The target was the SCO1 protein of Acaryochloris thomasi: MLSSQPVTSQISKPQLFWAVPAFSLQDQDQHTLRQKDLLGQVWVASFIYTSCPDVCPLITRQMAALRDALATSNLLGDSVRLVSFSVDPRRDTPSVLRRYAQDFDAENVQEWSFVTGKPAQMLQLLTEGFHLIVEPNVQAVSGEQSQTHSAATDEIAHSNRAMVIDRCGQVRAIHPVLDPERFRQLVTDLNSVVQEASDCAATVG

The starting binder was a nanobody, numbered sequentially along its chain: QVQLQESGGGLVQAGGSLRLSCAVSGITFSKYQMYWYRQAPGKQRELVAIIYKSGTTYYADSAKGRFTISRDNTKNTVYLQMDNLKPEDTAVYYCNAWRGSRDYWGQGTQVTVSS

In silico complex, binder last:
């Protein structure tokens, strides 16, 4: 028997990149969200901070478009969740994230969570768990001096990409969301992952 | 029917001020995020400012300290106060109302800043 799988032979088949490591973070309602709480569901990670001077509001706007498409397809919540990770958790407290979520009509945390945590824990998760690039933090929310760079302590991880995570906690697709063609590819890959066999839900249990 | 009508553009000398308005009808204005974008000739459209439905504001670096976005939900109107205008602020300014899949744009108003 040839091992050529129809899904694995297709050019647009979502890959298997890496496993999302364990985490324990707080959502906008101050409830704990752990990586294991997402097992058995497909979910899409995005990376934002509420005081971002450039692209982050547009990233969240695109994630809201994805949320609406998922709702129209009856996938939102039980089948697919959205999780937006703060890259600046010192500024993005749960109450700040709750206001931010409300501005994007993301009031159901079971459908779309905005998560924060301790700064060192978040930085480690984003860089080691999601492989985000670390850059100097040139963004001062309250006008703090950015010239006093302590590169290691003033760095943040950020990305204009979203990641599709399957029911087994594996990253399967990574796309920049502000490019319309790549956003369509994200949706295509997400739909493919949603339609895969759900045998990993049994291993959670 | 949704309408966004910008006004307040025009010709102004460098260092001057303009106040743009965008009157909105046909939507529940208080539920929408309001945006100002601009597009200079030969350039891509760029974000200038956002006012969220909560009243929280955001400014692109080019606008910080000089521009102020505000909204009046009783008049269904968003404003952009532009102070200390520079020739590089010359552009067509667009009002945008957004809520999820609903995305409405005005026709734009020309702002021209002479040196």
């Amino acid at each position: 028997m040839l091992s050529s799988q129809p899904v694995t032979s297709q050019i647009s088949k979502p890959q298997l990149f890496w496993a999302v490591p364990a985490f324990s973070l707080q959502d906008q309602d101050q409830h704990t969200l752990r990586q294991k709480d997402l097992l058995g569901q497909v979910w899409v990670a995005s990376f934002i901070y509420t005081s971002c001077p450039d692209v982050c509001p547009l990233i969240t706007r695109q994630m809201a478009a994805l949320r609406d498409a998922l709702a129209t397809s009856n996938l939102l919540g039980d089948s697919v969740r959205l999780v937006s990770f703060s890259v600046d958790p010192r500024r993005d407290t749960p109450s700040v994230l709750r206001r931010y979520a409300q501005d994007f009509d993301a009031e159901n945390v079971q459908e779309w969570s905005f998560v924060t945590g301790k700064p060192a824990q978040m930085l480690q998760l984003l860089t080691e768990g999601f492989h985000l690039i670390v850059e100097p933090n040139v963004q001062a929310v309250s006008g703090e001096q950015s010239q006093t760079h302590s590169a290691a302590t003033d760095e943040i991880a950020h990305s204009n990409r979203a990641m599709v995570i399957d029911r087994c906690g594996q990253v399967r697709a990574i796309h920049p969301v502000l490019d319309p063609e790549r956003f369509r590819q994200l949706v295509t890959d997400l739909n493919s992952v949603v339609q895969e066999a759900s045998d990993c839900a049994a291993t959670v249990g | 029917q949704v309408q966004l009508q910008e006004s307040g553009g025009g010709l102004v000398q460098a260092g001057g001020s303009l106040r743009l308005s965008c009157a909105v009808s046909g939507i529940t204005f208080s539920k929408y995020q309001m945006y100002w974008y601009r597009q200079a000739p030969g350039k891509q459209r760029e974000l200038v400012a956002i006012i969220y439905k909560s009243g929280t504001t955001y400014y692109a670096d080019s606008a910080k300290g000089r521009f102020t976005i505000s909204r009046d939900n009783t008049k269904n109107t968003v404003y952009l106060q532009m102070d200390n205008l520079k020739p590089e602020d010359t552009a067509v300014y667009y009002c945008n109302a957004w809520r999820g899949s609903r995305d409405y744009w005005g026709q734009g108003t020309q702002v021209t800043v002479s040196s």

All structures and effects on binding described here were predicted by computation, and none was measured.

## Round 1: Y52->L and W98->Y

As a result of Y52->L in CDR2 and W98->Y in CDR3, predicted affinity rose above that of the starting design. Leucine at 52 lay against the same helical target residues as the tyrosine had, Y100, D103 and F104, so a smaller aliphatic group could cover this largely aromatic patch. The binder's W98 had spanned the target's R61, A64 and F104. Its replacement kept only R61, adding a hydrogen bond to that residue's backbone, and the binder's Q33 also lost touch with F104. Because the edits came together, neither could be given the credit. Both were carried forward in the running best.

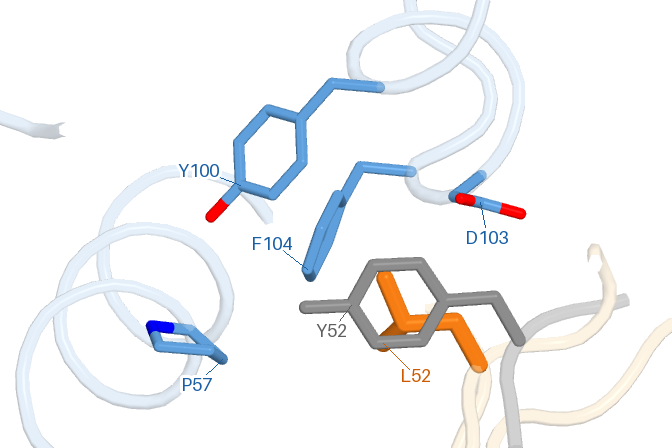
Y52->L beside the target's P57, Y100, D103 and F104, with the old side chain in gray, the new one in orange and target residues in blue. Here and below, any dashes link polar atoms that lie close in one sampled model; the text goes by what most predictions agree on, which may be fewer bonds.

## Round 2: I50->V

The edit I50->V in CDR2 left the binder about as potent, by prediction, as the running best. Isoleucine had rested against the ring of the target's P57, whereas valine, shorter by one carbon, made no lasting contact. That small nonpolar contact therefore seemed to contribute little. With nothing gained, I50 stayed.

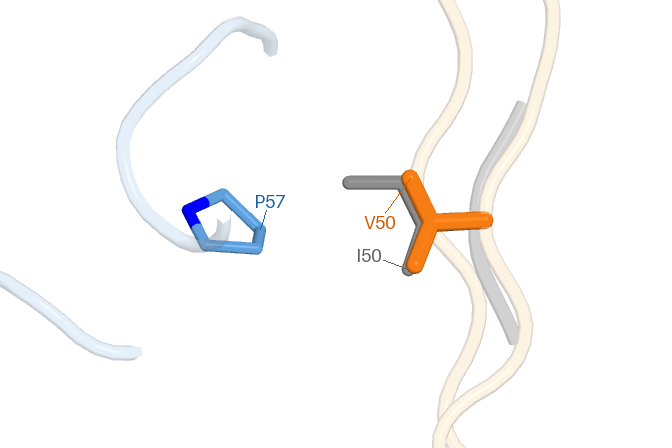
I50->V next to the target's P57.

## Round 3: L52->W and S101->G

Following L52->W in CDR2 and S101->G in CDR3, the modelled complex was far less stable. The variant could not be placed reliably on the target, so there were no new contacts to read. L52 had fitted against the target's Y100, D103 and F104, where a tryptophan might have been too broad. The binder's S101 had bonded to the target's D68 through its backbone, which glycine could still do in principle, though with a floppier loop. This round could not separate the two effects, and both edits were dropped.

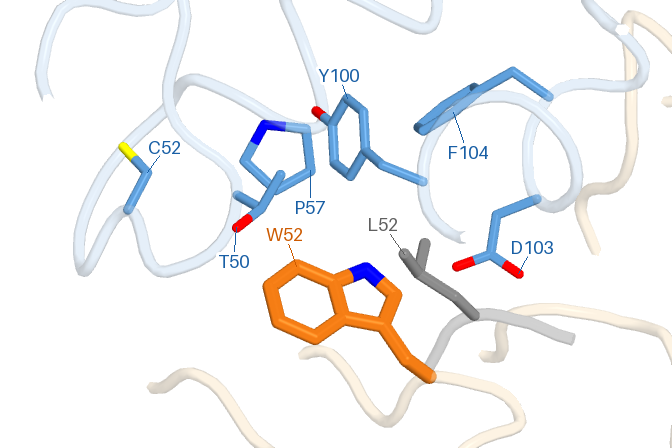
L52->W among the target's T50, C52, P57, Y100, D103 and F104.

## Round 4: L52->G and S101->R

The pairing of L52->G with S101->R brought a large predicted loss in complex formation. Again no trustworthy pose emerged. Glycine removed the entire side chain that had covered the target's Y100 and F104, plausibly leaving a hollow. Arginine offered a positive charge near the target's D68, but also put a long side chain where a compact serine had bonded through its backbone. Either change might have been responsible, and neither was kept.

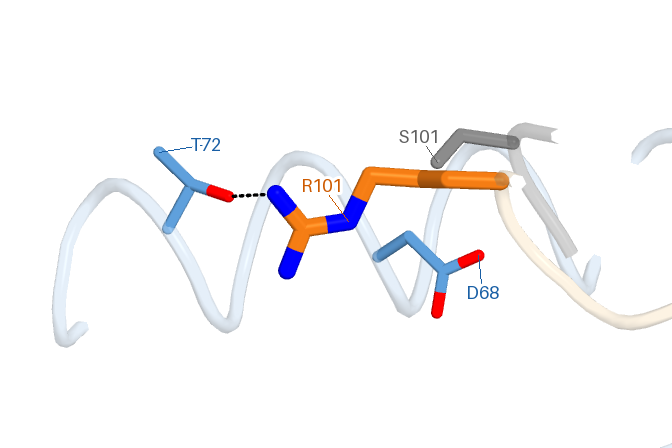
S101->R near the target's D68 and T72.

## Round 5: Q33->K

Judged against the running best, Q33->K in CDR1 was a heavy loser for predicted binding. Glutamine had lain against the target's D103 and formed a hydrogen bond with its backbone. A lysine beside an aspartate might have looked attractive, yet the variant found no dependable binding position. One possible reading was that this site suited a neutral amide aimed at the main chain, and that a charged amine was too costly to shield from water there. Q33 remained.

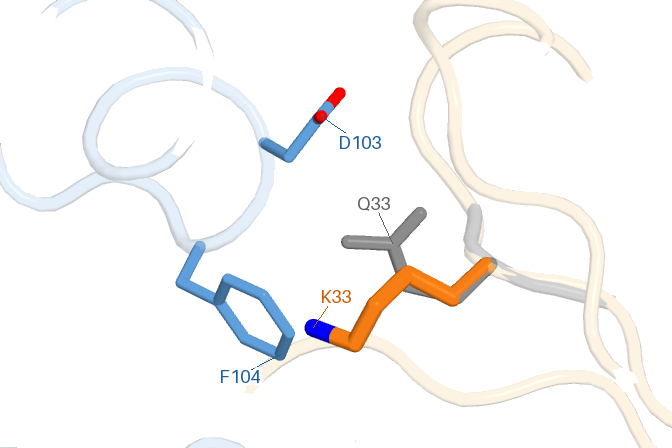
Q33->K by the target's D103 and F104, with the variant laid onto the earlier design's pose.

## Round 6: S54->K

With S54->K in CDR2, computed affinity decreased. Serine had held the target's D103 through both its backbone and its hydroxyl, and lysine kept only the backbone bond, forming no salt bridge in exchange. Neighbouring binder residues adjusted: Q33 and K53 gained hydrogen bonds to D103, and Q33 regained the target's F104 while L52 lost it. These shifts did not make up the deficit, which suggested that a short, well-placed hydroxyl served this aspartate better than a long, flexible cation. The serine was retained.

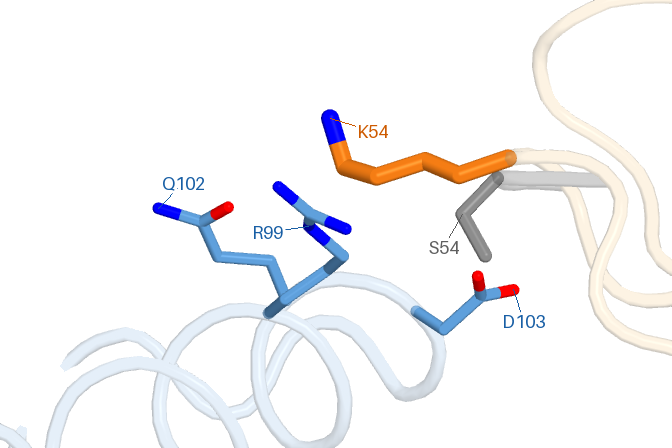
S54->K alongside the target's R99, Q102 and D103.

## Round 7: N96->W

The edit N96->W, at the base of CDR3, rendered the binder more potent in prediction than the running best. Asparagine had made a hydrogen bond to the target's R61, and tryptophan instead packed against it. An indole ring is well suited to arginine, since it can cover the aliphatic stem and interact with the flat, charged tip, and this may have explained the gain.

The surroundings changed as well. The binder's Q33 picked up the target's F104, I50 moved from the target's P57 to L58, and the backbone of K53 bonded to the target's D103. The binder's own D103 gave up its salt bridge to R61, so that ion pair appeared dispensable in this setting. W96 joined the running best.

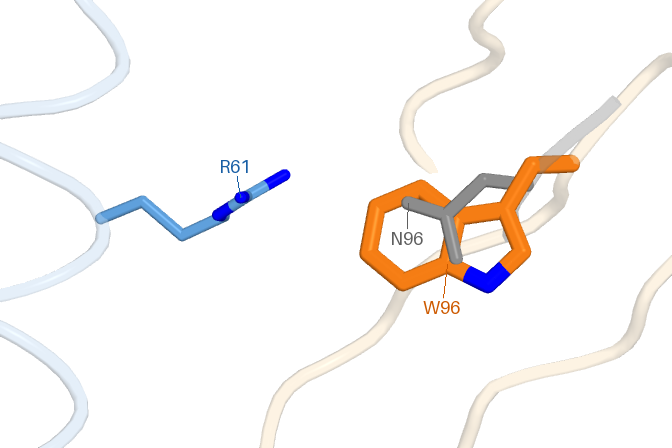
N96->W next to the target's R61.

## Round 8: L52->W

Following L52->W, this time on its own, the predicted complex was much less stable. Leucine's packing on the target's Y100, D103 and F104 gave way to a model with no credible pose. Tryptophan alone was thus enough for a large loss, and might have accounted for round 3, although the effect of S101->G remained unknown. Since the starting tyrosine had been accommodated, the trouble was probably the width of the fused rings and not aromatic character itself. L52 stayed.

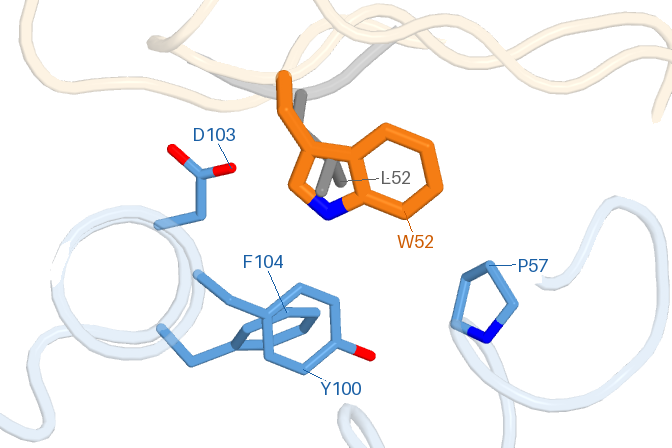
L52->W facing the target's P57, Y100, D103 and F104.

## Round 9: Y58->I

For Y58->I at the end of CDR2, the computed consequence for complex formation was a severe loss. In the starting design this tyrosine had engaged the target's loop at C52, P53 and D54. In the running best it lay against T50 and P57 and hydrogen bonded to the backbone of T50. Isoleucine, shorter and lacking a hydroxyl, could make no such bond, and the variant had no convincing pose. The edit was discarded.

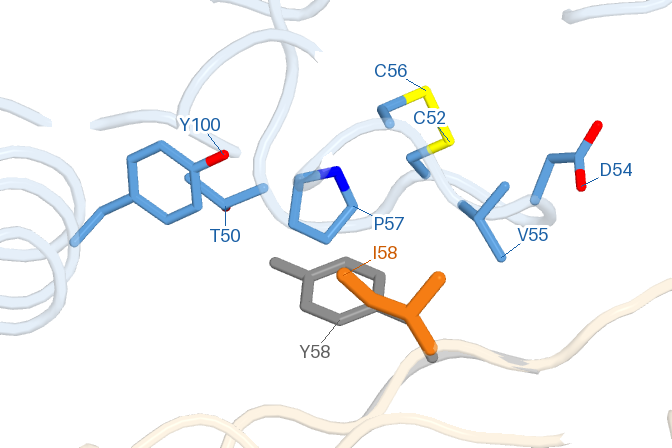
Y58->I near the target's T50, C52, D54, V55, C56, P57 and Y100, with the variant overlaid on the earlier design's pose.

## Round 10: Y35->K

Y35->K in CDR1 counted as a major setback for predicted binding. The tyrosine had packed against the target's R61, as did the binder's W96 and Y98. With lysine, the prediction did not settle on a complex. The edit had removed a ring from the aromatic group around the arginine and placed a like charge beside it, and either could have been damaging. Y35 was kept.

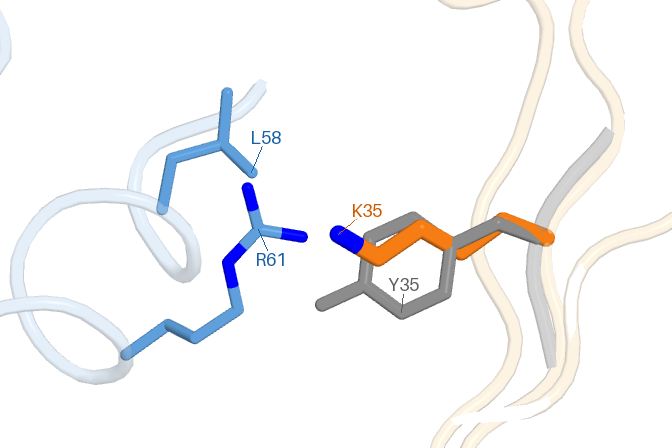
Y35->K beside the target's L58 and R61, with the variant set onto the earlier design's pose.

## Round 11: Y58->N

As a result of Y58->N, expected affinity fell steeply. The tyrosine's contacts with the target's T50 and P57 could not be compared with new ones, as the variant's position was too uncertain. Asparagine could form hydrogen bonds, but probably lacked both the reach to find the backbone of T50 and the surface to cover P57. Polarity alone did not suffice, and the running best was unchanged.

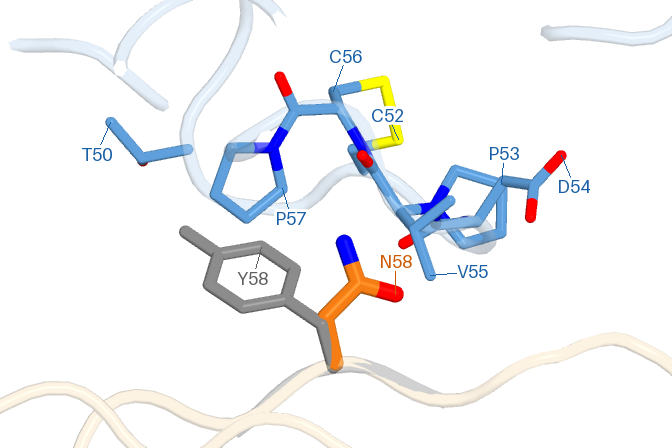
Y58->N near the target's T50, C52, P53, D54, V55, C56 and P57, shown on the earlier design's pose.

## Round 12: Y58->L

Relative to the running best, Y58->L made the modelled binder far less potent. Leucine had served at position 52, but here it yielded no reliable complex. Taken with isoleucine and asparagine, it suggested that the target's T50 and P57 called for what tyrosine combined: length, a flat ring and a hydrogen-bonding tip. These variants could not show which feature mattered most. Y58 remained in place.

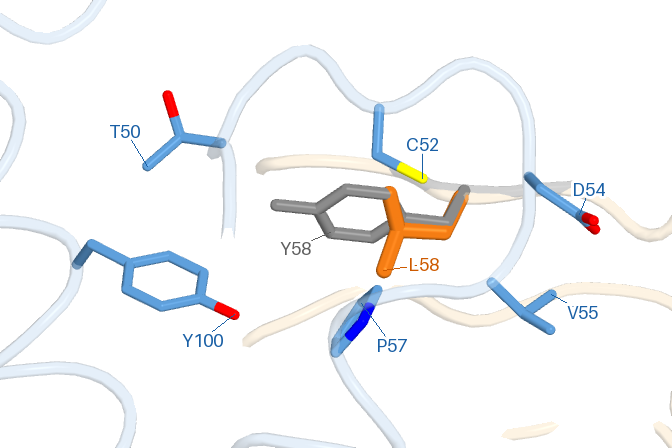
Y58->L by the target's T50, C52, D54, V55, P57 and Y100, with the variant superimposed on the earlier design's pose.

## Round 13: Y98->W

Following Y98->W, which restored the starting residue in CDR3, the complex was predicted to be more stable. Tyrosine had by now been touching only the target's R61. Tryptophan again stretched across R61, A64 and F104, bridging two helical segments, and this wider coverage apparently outweighed the loss of the backbone bond from the binder's K53 to the target's D103. The result hinted that the gain in round 1 had come from Y52->L, though that edit was never tried alone and W96 had arrived in between. W98 was carried forward.

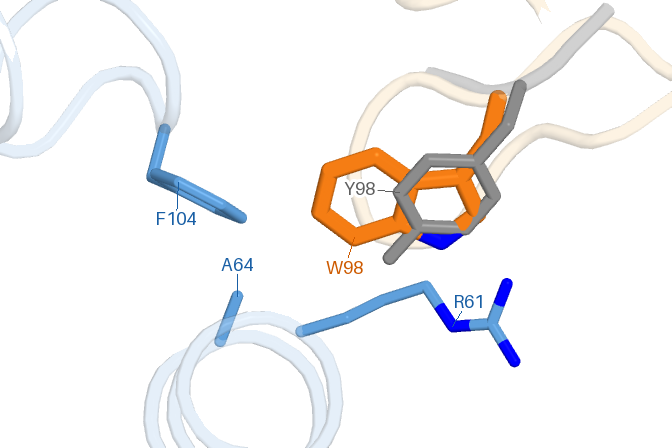
Y98->W with the target's R61, A64 and F104.

## Round 14: K53->H

The effect of K53->H in CDR2 on modelled complex formation was a large loss. Lysine had run along the target's D103, hydrogen bonded to the backbone of Q102 and formed a salt bridge with D105. Histidine is shorter and mostly uncharged at neutral pH, so it was unlikely to reproduce these interactions, and no well-defined pose was found. K53 stayed.

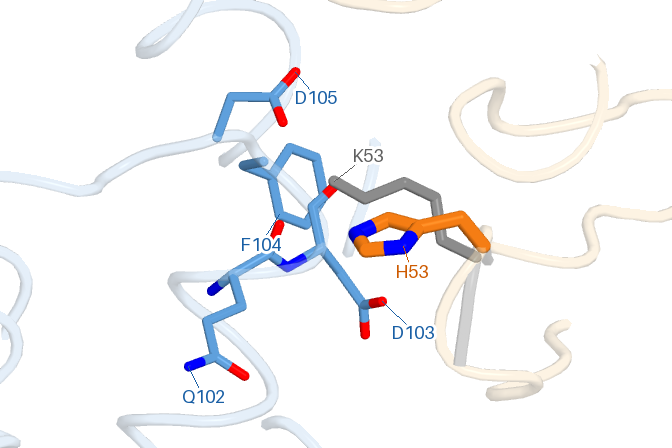
K53->H near the target's Q102, D103, F104 and D105, with the variant placed on the earlier design's pose.

## Round 15: K53->R and G100->D

Together, K53->R in CDR2 and G100->D in CDR3 were a losing combination for predicted binding. Arginine preserved the lysine's contacts with the target's Q102, D103 and D105 and added a backbone hydrogen bond to D103. At binder position 100, glycine had only grazed the target's D68. Aspartate formed a salt bridge with the target's R67, but also pressed against D105 and brought its negative charge close to both that residue and D68. Repulsion was the likelier cause of the decline, although neither edit was isolated. Both were set aside.

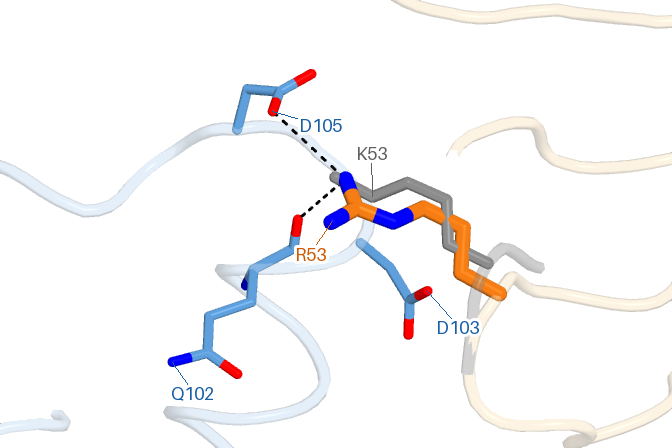
K53->R beside the target's Q102, D103 and D105.

## Round 16: T57->K

After T57->K in CDR2, predicted affinity held at about the same level. Neither threonine nor lysine made persistent contact with the target, so the added charge presumably stayed in solvent. The edit was not adopted.

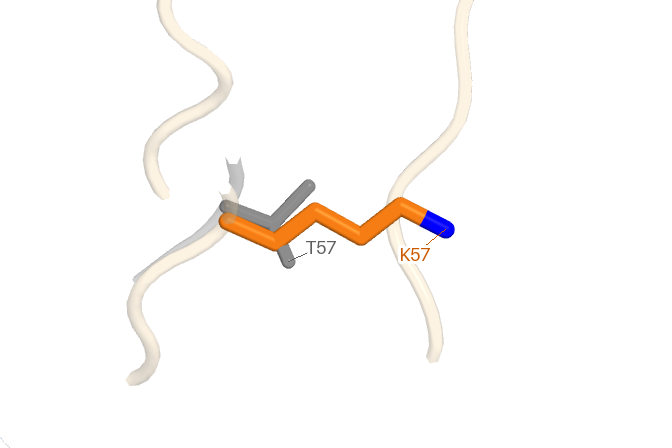
T57->K, with no target residue close enough to be drawn.

## The final design and what the target favored

The best design overall came from round 13. It differed from the start only by Y52->L and N96->W, and was predicted to bind far better, with a confidently modelled interface.

Its sequence was: QVQLQESGGGLVQAGGSLRLSCAVSGITFSKYQMYWYRQAPGKQRELVAIILKSGTTYYADSAKGRFTISRDNTKNTVYLQMDNLKPEDTAVYYCWAWRGSRDYWGQGTQVTVSS

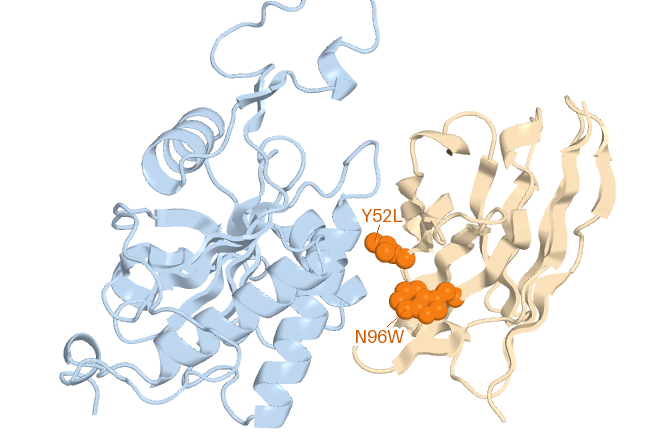
The whole final complex, with the target in pale blue, the binder in pale orange and the side chains that differ from the start as orange spheres.

The predictions favored aromatic cover for the target's R61, supplied by the binder's Y35, W96 and W98, with the last reaching on to A64 and F104. At the target's Y100 and F104 they favored a moderately sized hydrophobic side chain at binder position 52, with leucine in the best design. At the target's T50 and P57, they favored tyrosine at 58 over every replacement tried.

Around the target's Q102, D103 and D105, the predictions favored precise polar partners: a neutral amide at binder position 33, a small hydroxyl at 54 and a long positive side chain at 53. The binder's R99 also paired with D105 and the backbone of S101 with D68, though neither was tested alone. Positions 50 and 57 tolerated the edits tried.

The changes to avoid, by these predictions, were tryptophan at binder position 52, lysine at 33, 35 or 54, histidine at 53, shorter nonaromatic residues at 58 and, less certainly, glycine at 52 or an acid at 100. A nearby opposite charge on the target was not in itself enough to make a charged edit favorable.